Substitutions in an antibody Fv against a BppU N-terminal domain-containing protein

The target is a BppU N-terminal domain-containing protein: MDEVQLTKGDSLNFIFEIEETKQDLESCFFTCVKNKGDTNYAFIKSLNNGIKKVKTTGNSVIYSVRVAPEDTKNLDGTEYFAELKIKIDNDVFTPFQIILKFIDSIYKGVV

The starting Fv, numbered sequentially along each chain: VH: QVQLVESGAEVKKPGSSVKVSCKASGGDFPYLDFSWVRQAPGRGLEWMGRFNVFTGTTNYAQNFPGRVTITADKSTSTVYMELRSLTSDDTAVYYCARVLANNTLDVWGQGTMVTVSS VL: AIRMTQSPSTLSASVGDRVTITCRASQTIEDNLAWYQQKPGKAPKLLIYDADTLRSGVPSRFSGSGSGTEFTLTISSLQPDDFATYYCQQGYDEDPVTFGQGTRLEIK

Here is the predicted structure of the unmutated complex.
Amino acid sequence: MDEVQLTKGDSLNFIFEIEETKQDLESCFFTCVKNKGDTNYAFIKSLNNGIKKVKTTGNSVIYSVRVAPEDTKNLDGTEYFAELKIKIDNDVFTPFQIILKFIDSIYKGVV
Amino acid sequence: QVQLVESGAEVKKPGSSVKVSCKASGGDFPYLDFSWVRQAPGRGLEWMGRFNVFTGTTNYAQNFPGRVTITADKSTSTVYMELRSLTSDDTAVYYCARVLANNTLDVWGQGTMVTVSS
Amino acid sequence: AIRMTQSPSTLSASVGDRVTITCRASQTIEDNLAWYQQKPGKAPKLLIYDADTLRSGVPSRFSGSGSGTEFTLTISSLQPDDFATYYCQQGYDEDPVTFGQGTRLEIK
Repeated sequence: MDEVQLTKGDSLNFIFEIEETKQDLESCFFTCVKNKGDTNYAFIKSLNNGIKKVKTTGNSVIYSVRVAPEDTKNLDGTEYFAELKIKIDNDVFTPFQIILKFIDSIYKGVV
Repeated sequence: QVQLVESGAEVKKPGSSVKVSCKASGGDFPYLDFSWVRQAPGRGLEWMGRFNVFTGTTNYAQNFPGRVTITADKSTSTVYMELRSLTSDDTAVYYCARVLANNTLDVWGQGTMVTVSS
Repeated sequence: AIRMTQSPSTLSASVGDRVTITCRASQTIEDNLAWYQQKPGKAPKLLIYDADTLRSGVPSRFSGSGSGTEFTLTISSLQPDDFATYYCQQGYDEDPVTFGQGTRLEIK
């Protein structure tokens, strides 16, 4: 499982590509939990709420995911688990899972 | 194929509330995303808000401050829109719709007429 | 909120005519624009999304174009079934969804 280090309150932006289709995803979610198996999210992103369709090219569709400062600035832990889950037709996939390692911001004021 | 069926027409008095239902079929309800849109007689379309069933996330239009609540019942595959403190300006047809990427509304309910009169 | 302005408000045309309806956004919405058709007493029906993508089952005489702030819906050869009201809709980012005020297409 890949690891990504972030400062609490920073932005994170990434993209993913669904190949061999021009069809939109029915849904997708980027979920972050403190402990594996939790049913309460530290934060979650979904289509039109942090996940955006960017473009369709050839036989693929590209989406972007934005984790905003407010999603992470008040987290009380240092190691979190996140995954991208997508739904196409009747199928559900988990293209990747990552560990988010958060460090505290040195500046504690409002930016 | 997703289909949306709304509750029947309602007649309400000013100051009361209305709760319109939208039952979904033909899809996987926990993965659906919904918007509510209304249309006053002879007028255009006005977005009211959206609700994602899986995340519970809501977004409300600013022109209904504190008056709209959108909820869901997964056991009945039904989304609800409650509009409070009704006035005659709220007389309209209320539509639910399924939301896809870029807020595209691809499937619509048949509409619920709500009439507010004294 | 992003304001959407359609023109014209009413359009009179004959069967077989080529018609164009325009939609202008108050700021860039990239290609995040949809077109809907509505007939009296019926719910709106999605025609075009992402500015230029035709929904499956919509006749090929309908087309969309534009990006940024200027968009058009074109019907290449008007049919009797096309007399209706048309709405554009922006879905840009996480901002509130807004619709144009509508264009009523009437038989001449």

All structures and binding changes described here are computed by a model that assesses predicted interfaces, and none is measured.

1. Heavy T55S, in CDR-H2, is predicted to diminish binding sharply relative to the starting design, which serves as the baseline. Threonine rests against target F29 and I44, whereas serine, lacking its methyl group, only grazes target N49. The pose also shifts. Heavy Y31 gains contacts with target I44 and S46, and heavy N52 hydrogen-bonds to target N49, but heavy D28 and Y31 leave target K87 and heavy R50 loses its hydrogen bond to the target N48 backbone. The methyl group probably helps seat the loop on a hydrophobic patch. Threonine is retained.

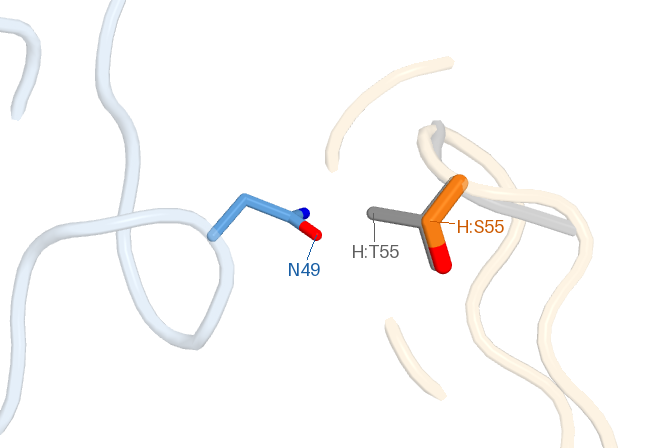
Heavy T55S near target N49, with the earlier binder laid onto the new pose, the old side chain in gray, the new one in orange and the target residue in blue. These views use one predicted model apiece and draw its polar contacts as dashes; the description keeps to bonds found in a majority of the models.

2. Heavy Y31H, in CDR-H1, is predicted to destabilize the complex. Tyrosine lies against both target F29 and K87, while histidine keeps only the F29 contact. Heavy D28 gains a salt bridge to target K87, apparently too little to compensate. The smaller, more polar ring seems less able to span an aromatic side chain and the hydrocarbon stem of a lysine, and the baseline is unchanged.

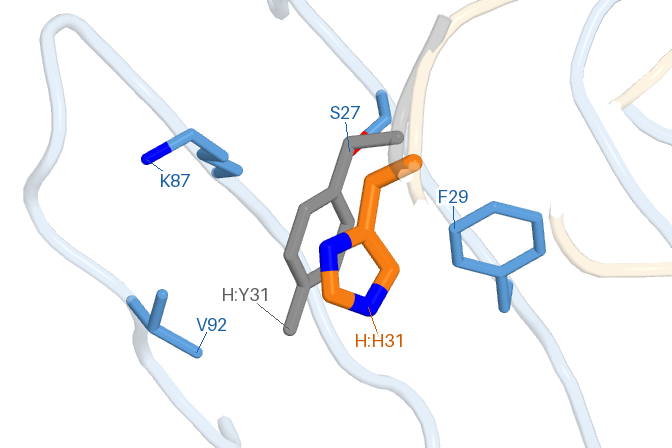
Heavy Y31H with target S27, F29, K87 and V92.

3. Heavy F54Y, in CDR-H2, is predicted to diminish binding greatly. Phenylalanine covers target F29 and I44, a nonpolar pair well suited to its ring. Tyrosine adds only a hydroxyl, but the variant cannot be placed reliably on the target, so there are no dependable contacts to explain the result. The starting design remains the baseline.

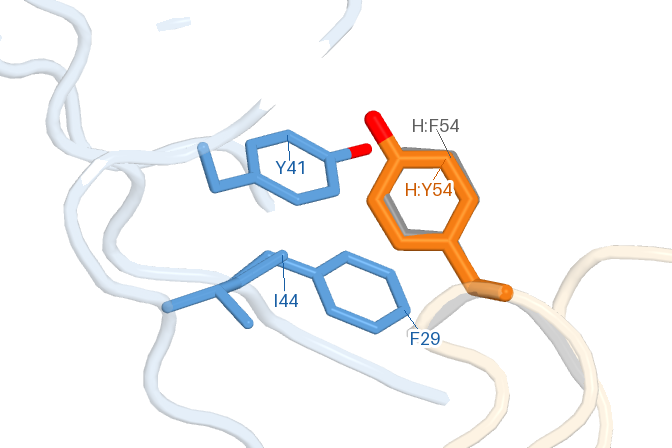
Heavy F54Y, laid onto the earlier design's pose, with target F29, Y41 and I44.

4. Heavy T57I/heavy N103Q/light N32K, in CDR-H2, CDR-H3 and CDR-L1 respectively, is predicted to boost binding. Heavy I57 stays peripheral, brushing target N49 as threonine does and now also I44. Heavy Q103 preserves the asparagine's contact with target N48 and its backbone hydrogen bond to that residue. At light position 32, a hydrogen bond to target K52 gives way to one from the longer lysine to the target V54 backbone. Elsewhere, heavy L100 meets target E26, light D50 settles against target K53 and light E94 against target N48, while light E30 loses its salt bridge to target K52. A closer overall fit may explain the gain, although no single substitution can be credited. All three enter the baseline.

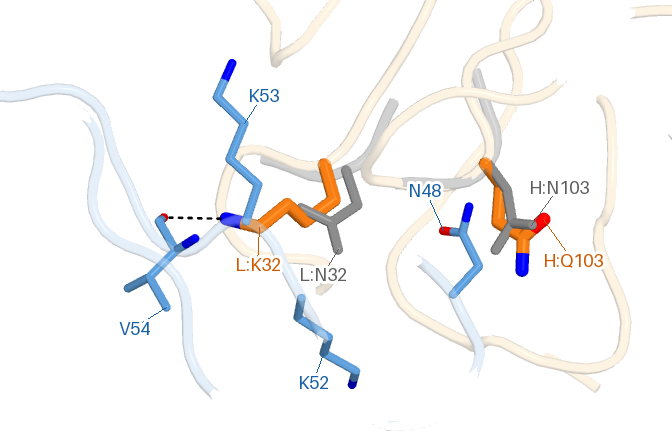
Heavy N103Q and light N32K with target N48, K52, K53 and V54.

5. Heavy T55W/light D31V/light K32Y, spanning CDR-H2 and CDR-L1, is predicted to destabilize the complex severely. Tryptophan keeps the threonine's contacts with target F29 and I44 and extends to T31 and Y41. Light V31 gives up a marginal contact with target V54, and light Y32 hydrogen-bonds to the backbone of target K53 instead of V54. Heavy Y31 and I57 gain packing, but heavy F54 loses target I44, heavy L100 loses target E26 and light E94 loses target K52. The bulky indole may crowd its neighbor off part of the hydrophobic patch, though the light substitutions could also be responsible. None of the three is kept.

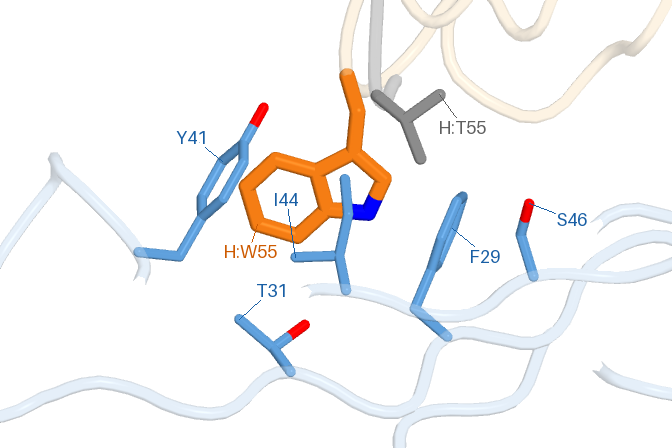
Heavy T55W with target F29, T31, Y41, I44 and S46.

6. With light Y92T, in CDR-L3, binding is predicted to diminish. The tyrosine's backbone hydrogen-bonds to target K52, whereas threonine makes no lasting contact. Light K32 also loses its bond to target V54, and light D50 and E94 lose their packing against target K53 and N48 respectively, although heavy Y31 gains target V92. Since threonine has the same backbone groups, the ring probably acts indirectly, by holding the light loops in position. The baseline keeps tyrosine.

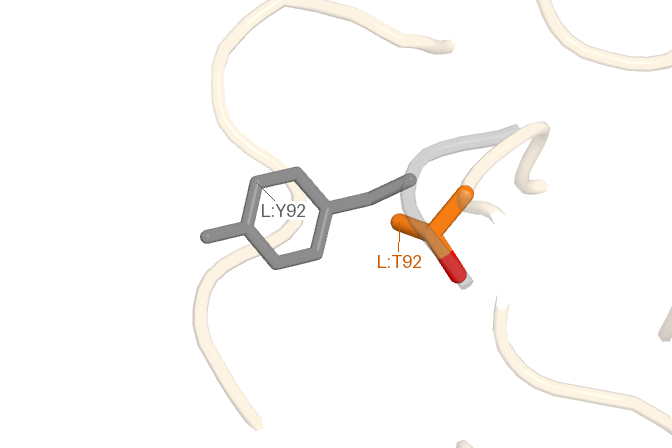
Light Y92T, with no target residue close enough to be drawn.

7. Heavy T104R, in CDR-H3, is predicted to stabilize the complex. Threonine has no consistent partner on the target, but the long arginine reaches target D24 and forms a salt bridge. Its positive charge also comes near target K53, and light D50 loses its packing against that lysine. The new ion pair appears to outweigh these costs, perhaps in part because it offsets the repulsion between target D24 and the nearby light D50. This variant becomes the baseline.

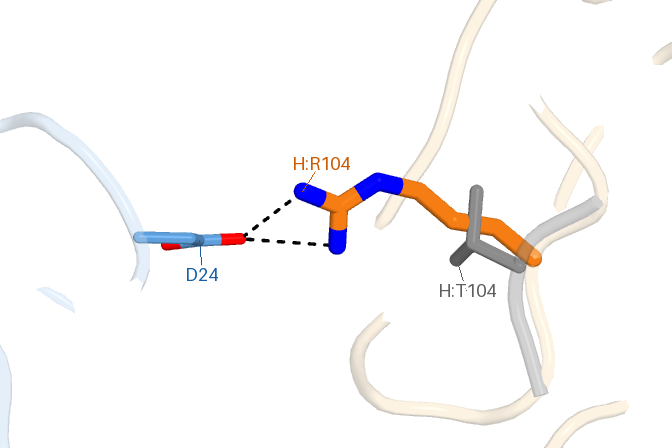
Heavy T104R with target D24.

8. Heavy F54Y, now made on the current baseline, is predicted to boost binding. Tyrosine lies against target F29 and I44 just as phenylalanine does, and no new hydrogen bond appears, so the contacts do not explain the gain. The same substitution fares very differently in variant 3, which lacks the substitutions adopted since and has an uncertain pose. A prediction made in one background therefore need not hold in another. Heavy Y54 is carried forward.

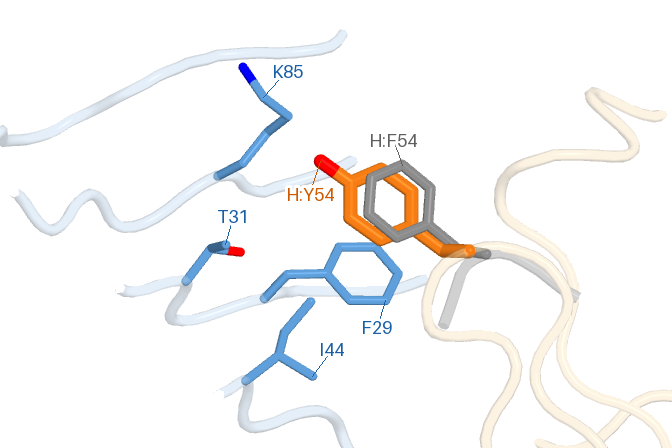
Heavy F54Y with target F29, T31, I44 and K85.

9. Heavy Y54L/heavy I57T/light Y49R, in CDR-H2 and the light framework, is predicted to diminish binding steeply. Leucine holds target F29 but loses I44. Heavy T57 skims only target N49, where isoleucine also skims Y41 and I44, and the backbone of heavy T55 loses a hydrogen bond to target Y41. Light R49 replaces faint contacts with target D24 and K53 by a salt bridge to the first and a like-charge approach to the second, while heavy R50 gains a hydrogen bond to target N49. Poorer coverage of the hydrophobic patch is a plausible cause, and a second arginine at target D24 may add little, but these effects cannot be separated. The baseline stands.

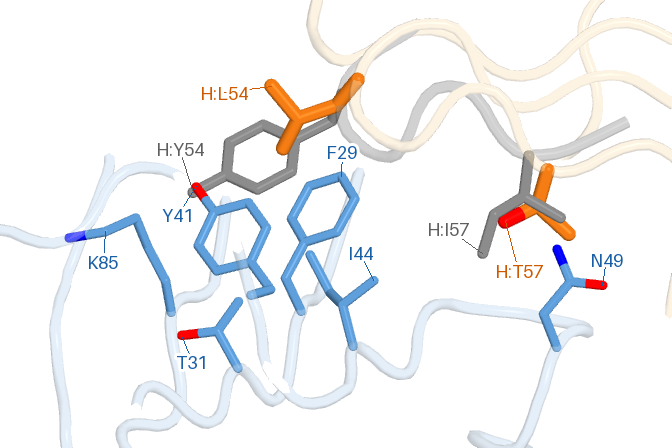
Heavy Y54L/I57T with target F29, T31, Y41, I44, N49 and K85.

10. Light E94D, in CDR-L3, is predicted to leave binding essentially unchanged. Glutamate sits against target N48 and N49 and hydrogen-bonds to the backbone of target N49 and G50. Aspartate, one methylene shorter, retains the N48 contact and the G50 bond. Either carboxylate can thus reach this target loop, and the interactions with N49 seem to add little. Glutamate stays in the baseline.

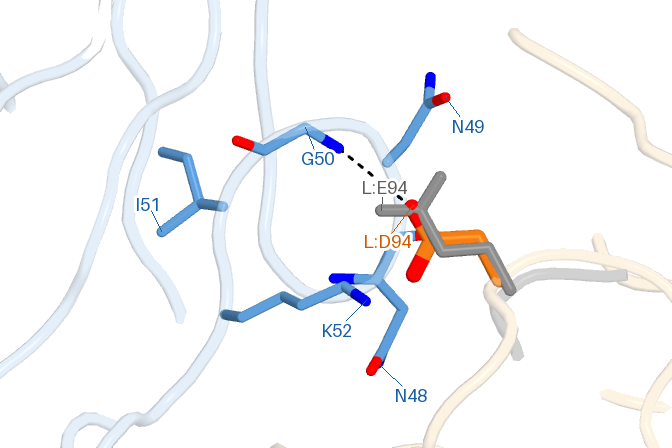
Light E94D with target N48, N49, G50, I51 and K52.

11. Heavy D33L, in CDR-H1, is predicted to destabilize the complex. Aspartate makes only glancing contact with target L47 and N48, whereas leucine presses against N48. Heavy N52 and Q103 gain hydrogen bonds to target S46 and N48 respectively, and heavy A101 meets target L47, yet heavy R50 loses its packing against target N48. One possibility is that the aspartate's charge helps position that arginine, and that a nonpolar group is a poor replacement beside the target's amide. Added contacts do not guarantee a better prediction, and the substitution is dropped.

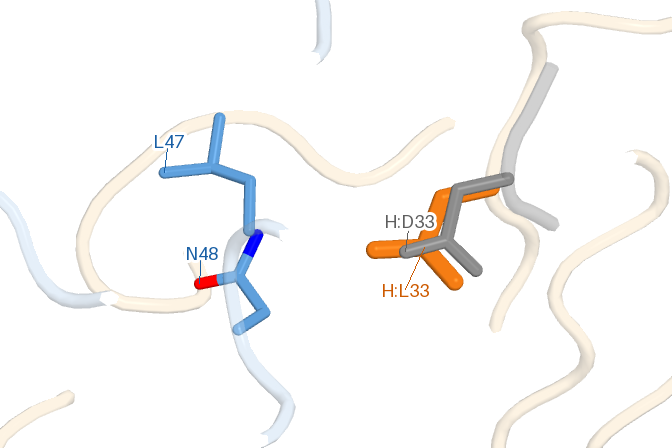
Heavy D33L with target L47 and N48.

12. For heavy Y31I, in CDR-H1, binding is predicted to diminish greatly. Tyrosine spans target F29, K87 and V92. Isoleucine keeps the first two but exchanges V92 for target S27, and heavy D28 no longer rests on target K87. Taken with the histidine variant, this suggests that the site favors the reach and broad face of tyrosine, which neither a smaller ring nor a branched hydrocarbon supplies. Tyrosine remains.

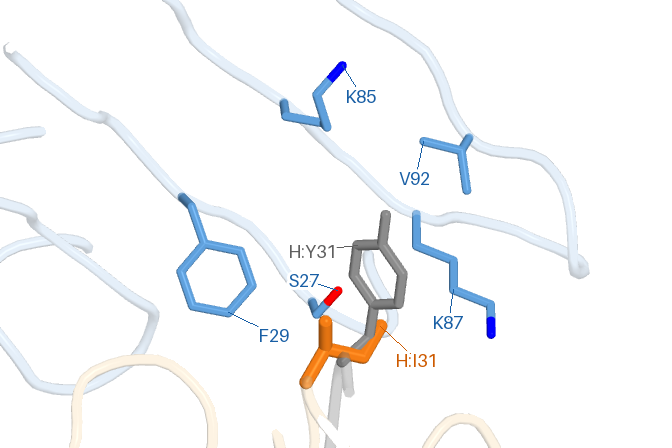
Heavy Y31I with target S27, F29, K85, K87 and V92.

13. Heavy L100P/light Y49G/light D50G, in CDR-H3, the light framework and CDR-L2, is predicted to destabilize the complex strongly. Proline preserves the backbone hydrogen bond to target N48 but loses the leucine's contact with target E26. Neither glycine engages the target, so the faint contacts of light Y49 disappear along with the salt bridge from light D50 to target K53, although the repulsion with target D24 goes too. Heavy N102 gains contacts with target K53 and heavy R50 with target N49, while heavy Y31 loses target V92 and heavy T55 its bond to target Y41. The missing salt bridge and the flexibility of adjacent glycines may both contribute, as may the proline. The variant is set aside.

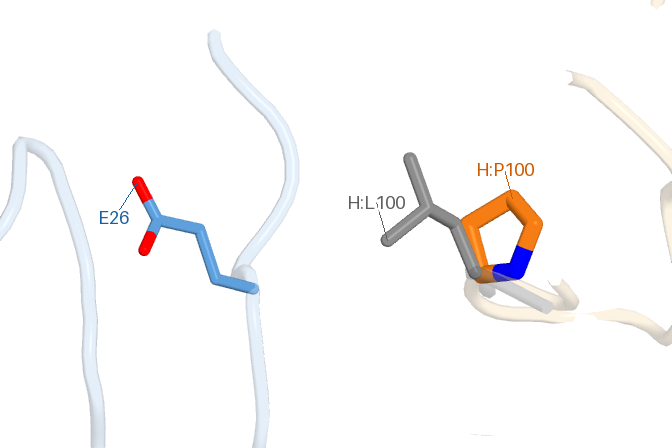
Heavy L100P with target E26.

14. Heavy L100V, in CDR-H3, has no appreciable predicted effect on the stability of the complex. Like proline, the shorter valine loses target E26 while keeping the backbone hydrogen bond to target N48. The E26 contact therefore seems dispensable, and its loss alone is unlikely to explain variant 13. The baseline retains leucine.

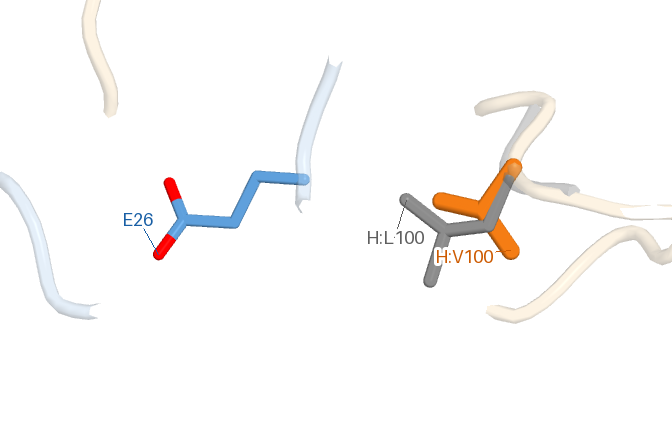
Heavy L100V with target E26.

15. Heavy Y54N, in CDR-H2, is predicted to diminish binding sharply. Asparagine still touches target F29 but loses the tyrosine's contact with I44, and the heavy T55 backbone again loses its hydrogen bond to target Y41. The same losses accompany leucine in variant 9, and here they follow from one substitution. An aromatic ring probably serves both to span the patch and to hold the adjoining backbone in place. Tyrosine is kept.

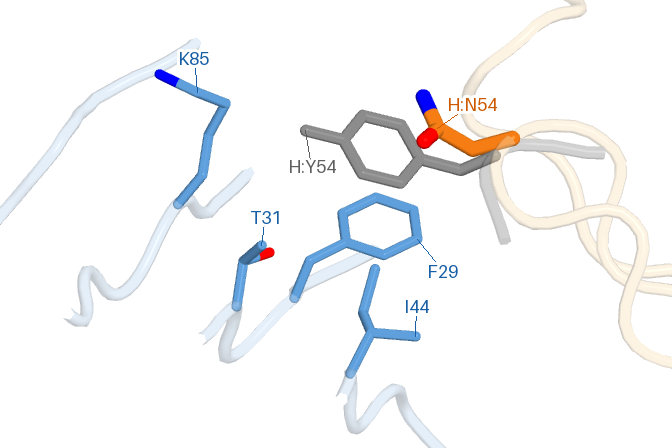
Heavy Y54N with target F29, T31, I44 and K85.

The best design overall is variant 8, which carries heavy F54Y/T57I/N103Q/T104R and light N32K. It is predicted to bind far more strongly than the starting design, and its interface is modelled with confidence.

Its sequence: VH: QVQLVESGAEVKKPGSSVKVSCKASGGDFPYLDFSWVRQAPGRGLEWMGRFNVYTGITNYAQNFPGRVTITADKSTSTVYMELRSLTSDDTAVYYCARVLANQRLDVWGQGTMVTVSS VL: AIRMTQSPSTLSASVGDRVTITCRASQTIEDKLAWYQQKPGKAPKLLIYDADTLRSGVPSRFSGSGSGTEFTLTISSLQPDDFATYYCQQGYDEDPVTFGQGTRLEIK

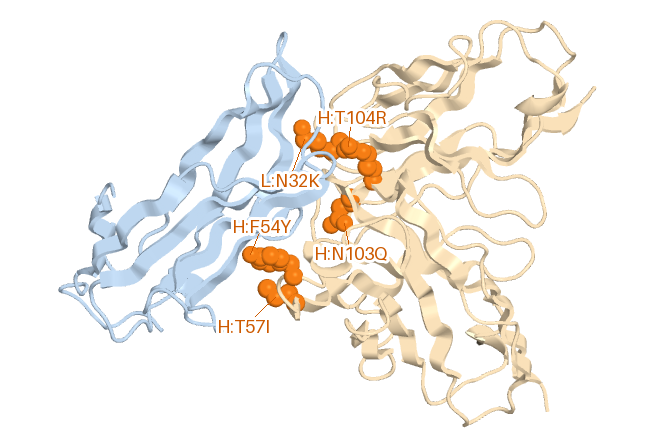
The whole final complex, with the target in pale blue, the binder in pale orange and the side chains that differ from the start as orange spheres.

The predictions favor a binder that covers the hydrophobic patch around target F29 and I44 with heavy positions 31, 54 and 55. Heavy 31 does best with tyrosine, which extends to target K87 and V92. Heavy 54 calls for an aromatic ring, with tyrosine preferred only in the later background, and heavy 55 favors threonine with its methyl group. The target loop from N48 to G50 is met by polar groups: the backbone of heavy L100, N102 and Q103, the arginine at heavy 50, and either acidic residue at light 94. Nearby, the predictions favor complementary charges, with heavy R104 facing target D24 and light D50 facing target K53. Light K32 reaches the target V54 backbone, though both it and light D50 are tested only in combinations.

The predictions disfavor smaller side chains at heavy 31, 54 and 55, leucine in place of heavy D33, and threonine in place of light Y92. They also disfavor the combinations containing tryptophan at heavy 55, arginine at light 49, or proline at heavy 100 with glycines at light 49 and 50. Modest shortening is tolerated at heavy 100 and light 94, where the hydrogen bonds to target N48 and G50 survive.